Researcher: The target is a bacterial CHRD domain-containing protein. Its site is a group of strands and neighbouring loops, with aromatic, aliphatic and charged side chains.

The target sequence is: MNGTITKSLAVAFCIFGFSSLSYAGHTNHVLTANLDGDQMVGTEGDGNGMGKAYVFGIDGDPKTLCYVLEVEDIQTVPVKEGMAAHIHEARKGMNGSPVAVLAGPEDGDAADCLTEGEKGKFPTGETGIVQRILANPDDFYINVHNPEHPEGAVRGQLHGKHDMKM

The starting minibinder, 79 residues long, is: MKKLNLKLGDIKIKKAMLLPANDGKSIVMVELEDGSGHFLVINKKDEILNAVPIGDDPEKQKEIVKLFKEYMKDNQVLV

Modeller: Every structure and binding outcome here is predicted, not measured. Four binder strands face the site. Binder L19, I27, F39 and V52 cover target V30, Y54, F56 and V68, while binder N22 hydrogen-bonds to target D112.

Researcher: What is the expected binding outcome of mutating the binder from N to L at position 50 and I to D at position 54?

Modeller: Probably greatly diminished binding. On the fourth strand, binder N50 hydrogen-bonds to the backbone of target G57, and binder I54 rests against target V30, Y54, M164 and M166. The variant cannot be placed reliably. Losing the bond or putting charge in a nonpolar patch could each be responsible.

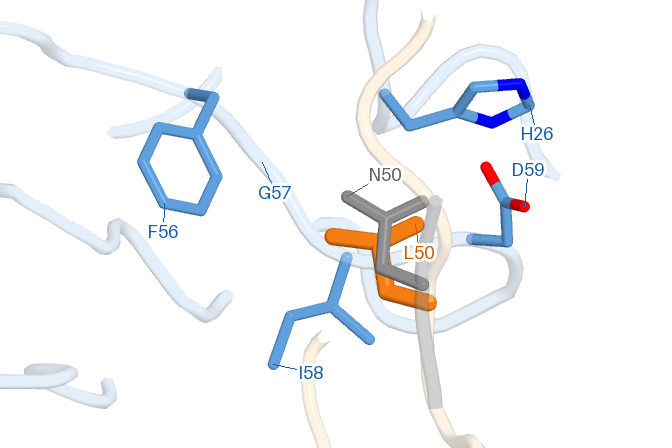
N to L at position 50, overlaid on the earlier pose, with the old side chain gray, the new one orange and target residues, including G57 and I58, blue. Dashes in these pictures mark polar contacts in a single prediction; the text counts only contacts that most of the models share.

Researcher: What happens to binding when the binder carries F to Y at position 39?

Modeller: Binding probably stays level, so the starting design remains the current lead. On the third strand, tyrosine keeps phenylalanine's contacts with target Y54, F56 and V68 but loses V30 and M166. The binder shifts and gains contacts with target C113 and I58, which may compensate.

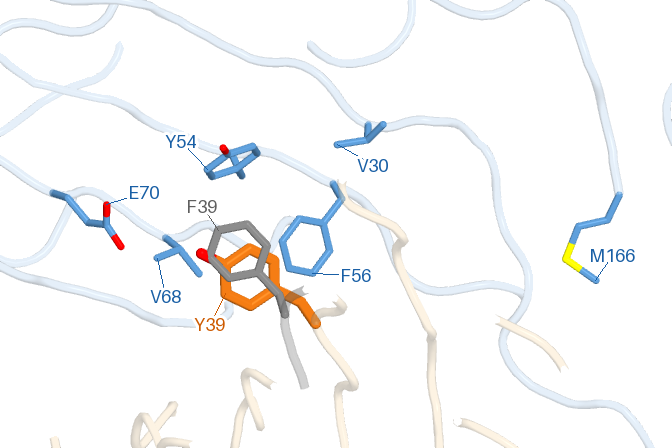
F to Y at position 39, with target Y54, F56 and V68.

Researcher: Does the design with P to R at position 20 and K to Y at position 25 show enhanced affinity over the current lead?

Modeller: No, predicted affinity is sharply diminished. In the lead, binder P20 grazes target A111, and binder K25 lies against target I58 and C113. No dependable arrangement emerges for the variant, and neither mutation can be singled out.

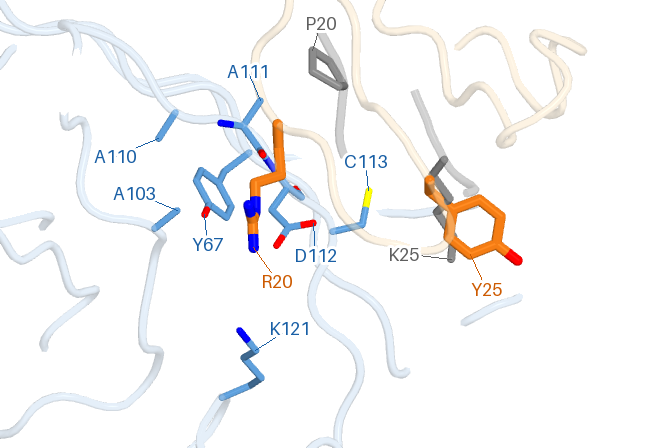
P to R at position 20 and K to Y at position 25, overlaid on the earlier pose, with target A111, D112 and C113.

Researcher: What is expected from D to Y at position 56?

Modeller: Probably unchanged binding, and the mutation is not kept. Binder D56, in a loop, forms a salt bridge with target K161, whereas tyrosine finds no lasting partner. The bridge seems dispensable, though the binder also moves and adds contacts with target C113 and I58.

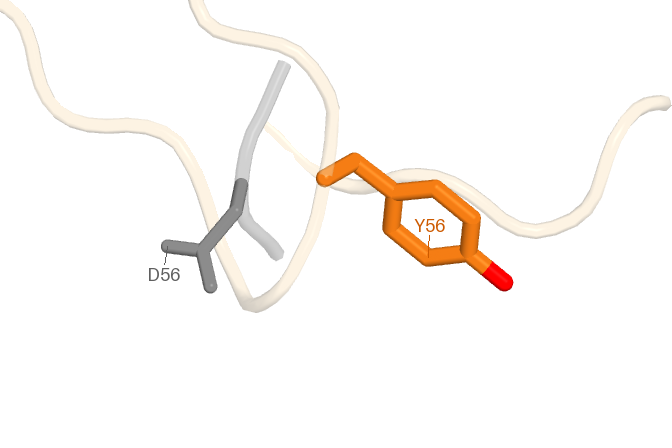
D to Y at position 56, with the old binder overlaid on the new pose.

Researcher: What happens to binding with I to V at position 54?

Modeller: Binding probably improves, and this design becomes the current lead. Valine keeps target V30, Y54 and M166 and trades M164 for K165. It is still nonpolar and suited to a strand, and being one carbon smaller may help it fit beside the target's tail.

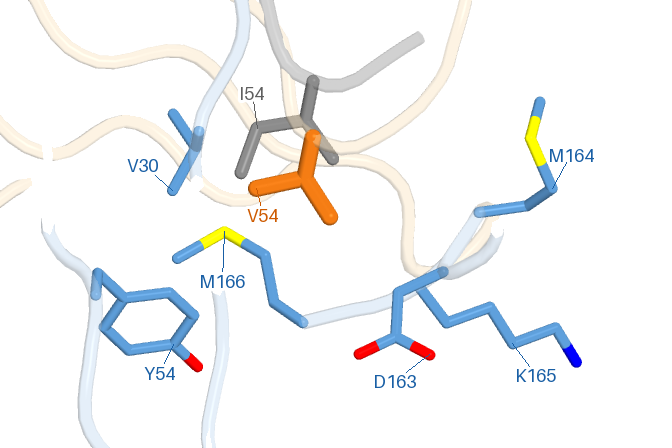
I to V at position 54, with target V30, Y54, M164, K165 and M166.

Researcher: Do M to N at position 1 and G to W at position 35 together enhance affinity?

Modeller: No, modelled affinity is far lower, with no trustworthy bound structure. In the lead, binder M1 touches target D109, and binder G35 shares a backbone hydrogen bond with target M166. Tryptophan might disrupt a geometry that glycine allows, but the paired mutations leave the cause open.

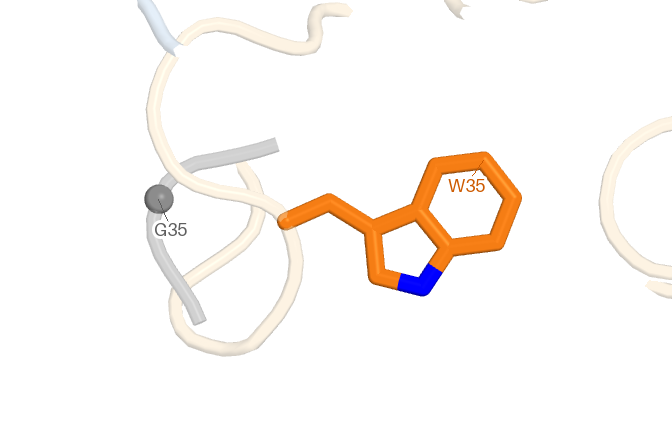
G to W at position 35, overlaid on the earlier pose.

Researcher: What is the expected outcome of Q to L at position 61?

Modeller: Probably diminished binding. This position is in the binder's helix, and neither residue contacts the target consistently. Binder I27 loses its contact with target C113, but the contacts do not explain how the mutation acts.

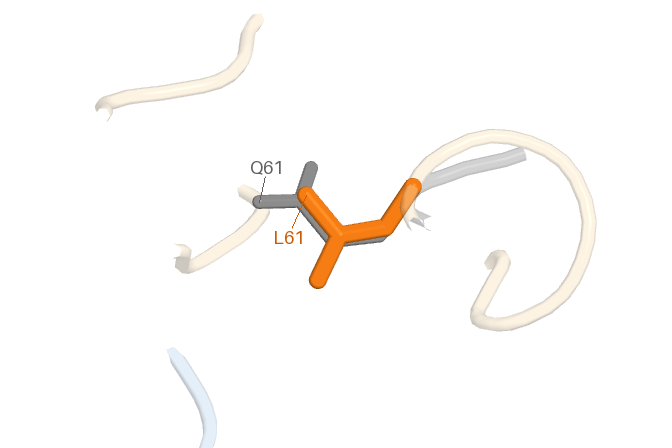
Q to L at position 61 of the binder.

Researcher: What happens when the binder carries G to N at position 37 and L to T at position 49?

Modeller: Binding probably deteriorates. Position 37 swaps a faint contact with target M166 for one with target Y54, and position 49 loses its light touch on target I58 and D59. The binder shifts, its N22 hydrogen bond moves from target E118 to D112, and its K25 and I27 part from target I58 and C113. Either mutation could drive this.

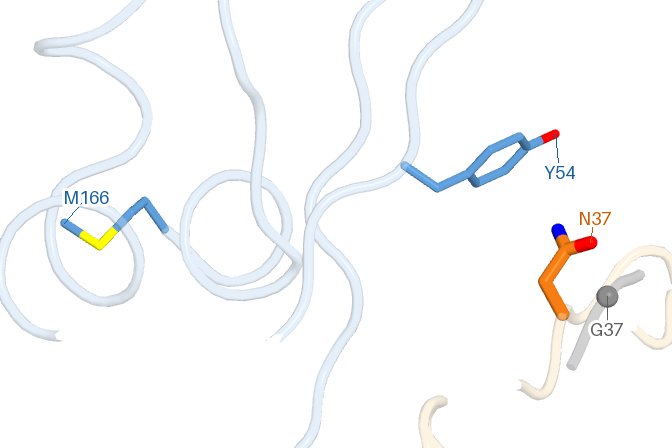
G to N at position 37, with target Y54 and M166.

Researcher: Is affinity enhanced by I to M at position 27 with G to F at position 37?

Modeller: No, it is predicted to fall steeply. Methionine keeps target F56 and V68 but loses C113. Phenylalanine reaches target Y54, yet binder M29, E31 and G35 all let go of target M166. The ring may displace the target's tail, though its effect is not isolated.

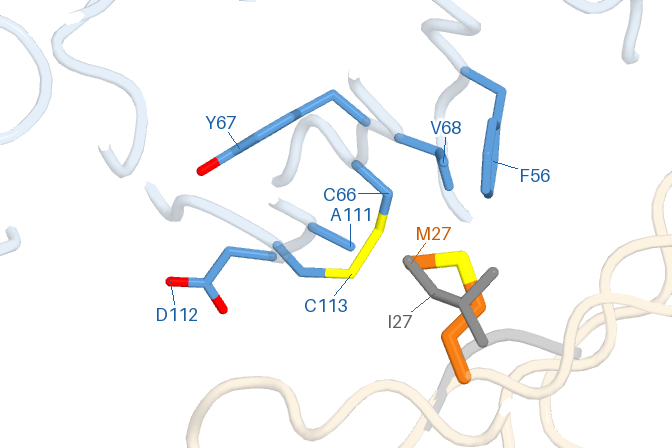
I to M at position 27, with target F56, V68 and C113.

Researcher: What outcome is expected for G to L at position 37 and V to W at position 41?

Modeller: Probably much weaker binding. In the lead's third strand, G37 brushes target M166 and V41 meets target F56. Both mutations add considerable bulk, so crowding is plausible, but the variant's placement is too uncertain to tell.

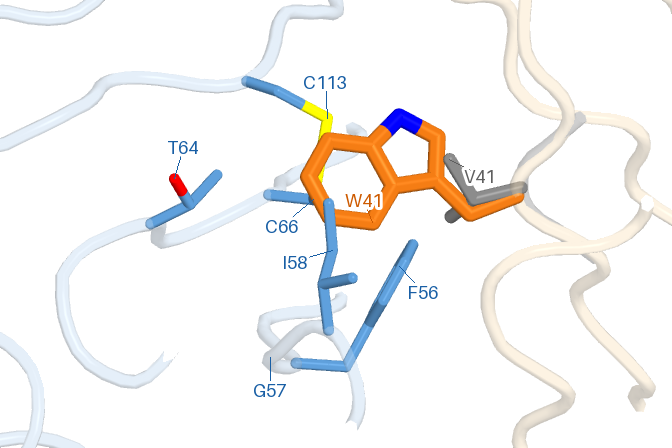
V to W at position 41, overlaid on the earlier pose, with target F56, I58 and C113.

Researcher: What happens with N to K at position 50 and V to I at position 54?

Modeller: Binding probably deteriorates severely, and no convincing complex emerges. Isoleucine restores the starting residue, so this design differs from the start only by the lysine. That suggests binder N50 matters, perhaps because its short amide bonds to the backbone of target G57 while fitting against target I58.

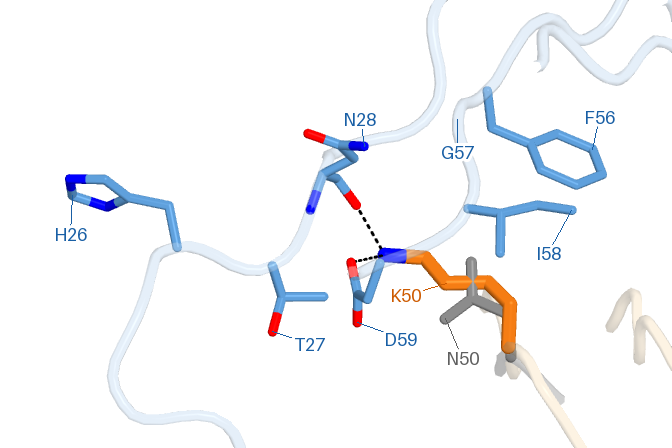
N to K at position 50, with target G57, I58 and D59.

Researcher: Does the design with A to I at position 21 and V to L at position 41 show enhanced affinity?

Modeller: Yes, predicted affinity is enhanced, and both mutations join the current lead. On the first strand, isoleucine adds target A111 to alanine's contacts with D112 and C113. Position 41 moves from target F56 to I58 and C113. Binder N22 gains hydrogen bonds to target D112 and the C113 backbone while losing E118, and binder K25 loses target I58 and C113. Modestly larger nonpolar side chains may fill this region better.

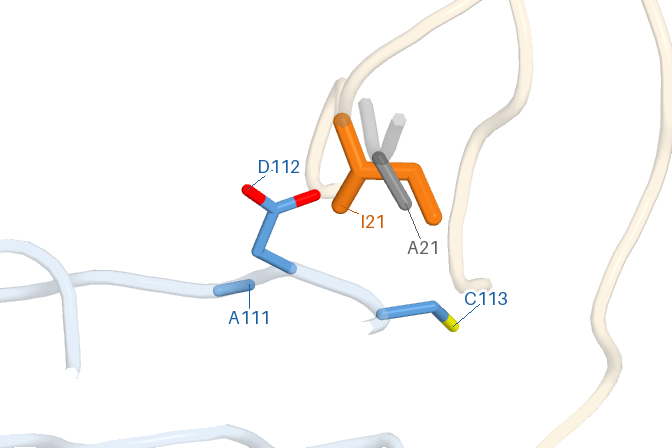
A to I at position 21, with target A111, D112 and C113.

Researcher: What is the expected outcome of N to D at position 22?

Modeller: Probably greatly diminished binding. Aspartate keeps the backbone hydrogen bond to target D112 but loses asparagine's other bonds, to D112 and the C113 backbone. It also puts a negative charge beside target D112, so repulsion is a likely contributor.

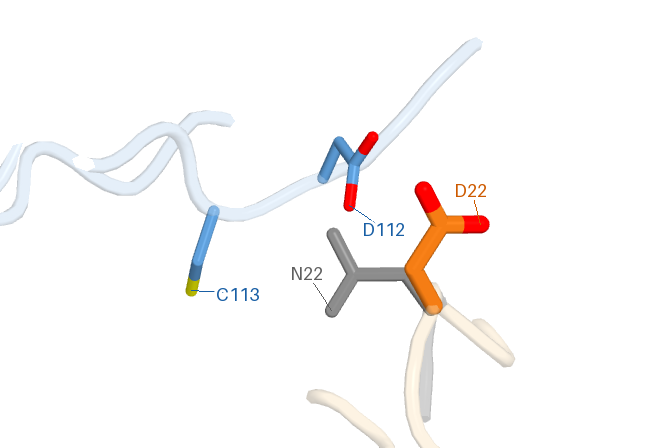
N to D at position 22, with target D112 and C113.

Researcher: What happens when the binder carries N to R at position 22 and V to L at position 30?

Modeller: Binding probably improves, making this the current lead. Arginine retains the backbone bonds involving target D112 and C113 and forms salt bridges with target D112 and E118, despite the positive target K121 nearby. Binder L30 just reaches target M166, where valine has no stable contact. Charge pairing is the likelier explanation, but the leucine may contribute.

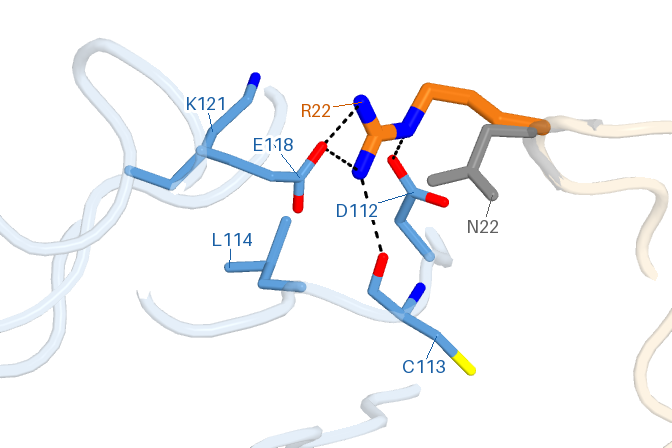
N to R at position 22, with target D112, C113, E118 and K121.

Researcher: Does I to A at position 21 enhance affinity over the current lead?

Modeller: No, computed affinity is diminished, so isoleucine stays. Alanine only skims target A111 and D112 and loses C113, although binder L19 gains target D109. This single reversal suggests that isoleucine's extra packing helps in its own right.

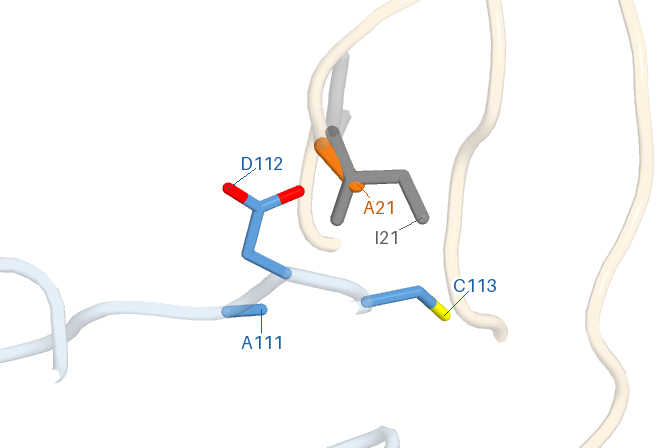
I to A at position 21, with target A111, D112 and C113.

Researcher: Which design is best overall?

Modeller: The one carrying I21, R22, L30, L41 and V54. It is predicted to bind far better than the start, with a confidently modelled interface.

Its sequence is: MKKLNLKLGDIKIKKAMLLPIRDGKSIVMLELEDGSGHFLLINKKDEILNAVPVGDDPEKQKEIVKLFKEYMKDNQVLV

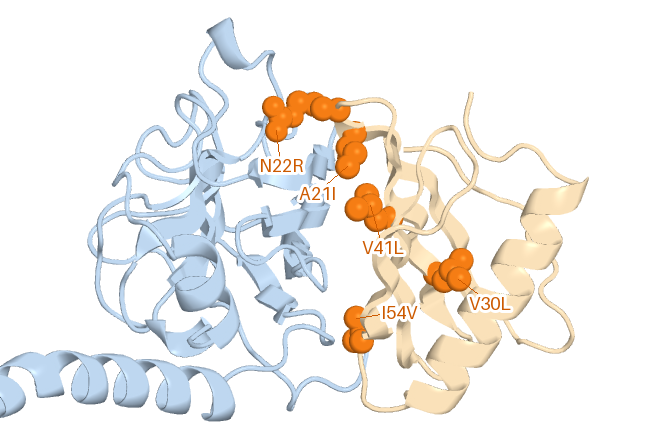
The whole final complex, with the target pale blue, the binder pale orange and side chains that differ from the start as orange spheres.

Researcher: What does this target want from a binder?

Modeller: The predictions favor a nonpolar strand face, with binder L19, I27, F39 and V52 over target V30, Y54, F56 and V68. Tyrosine serves about equally at position 39. They prefer isoleucine to alanine at binder position 21 and valine to isoleucine at 54, and they accommodate leucine at 41. Around that face, they favor binder N50 bonding to the target backbone and, with less certain individual credit, binder R22 beside target D112 and E118.

They argue against aspartate at binder position 22, lysine at 50 and leucine at 61. Keeping binder G35 and G37 beside target M166 also looks prudent, although the designs replacing them all carry a second mutation.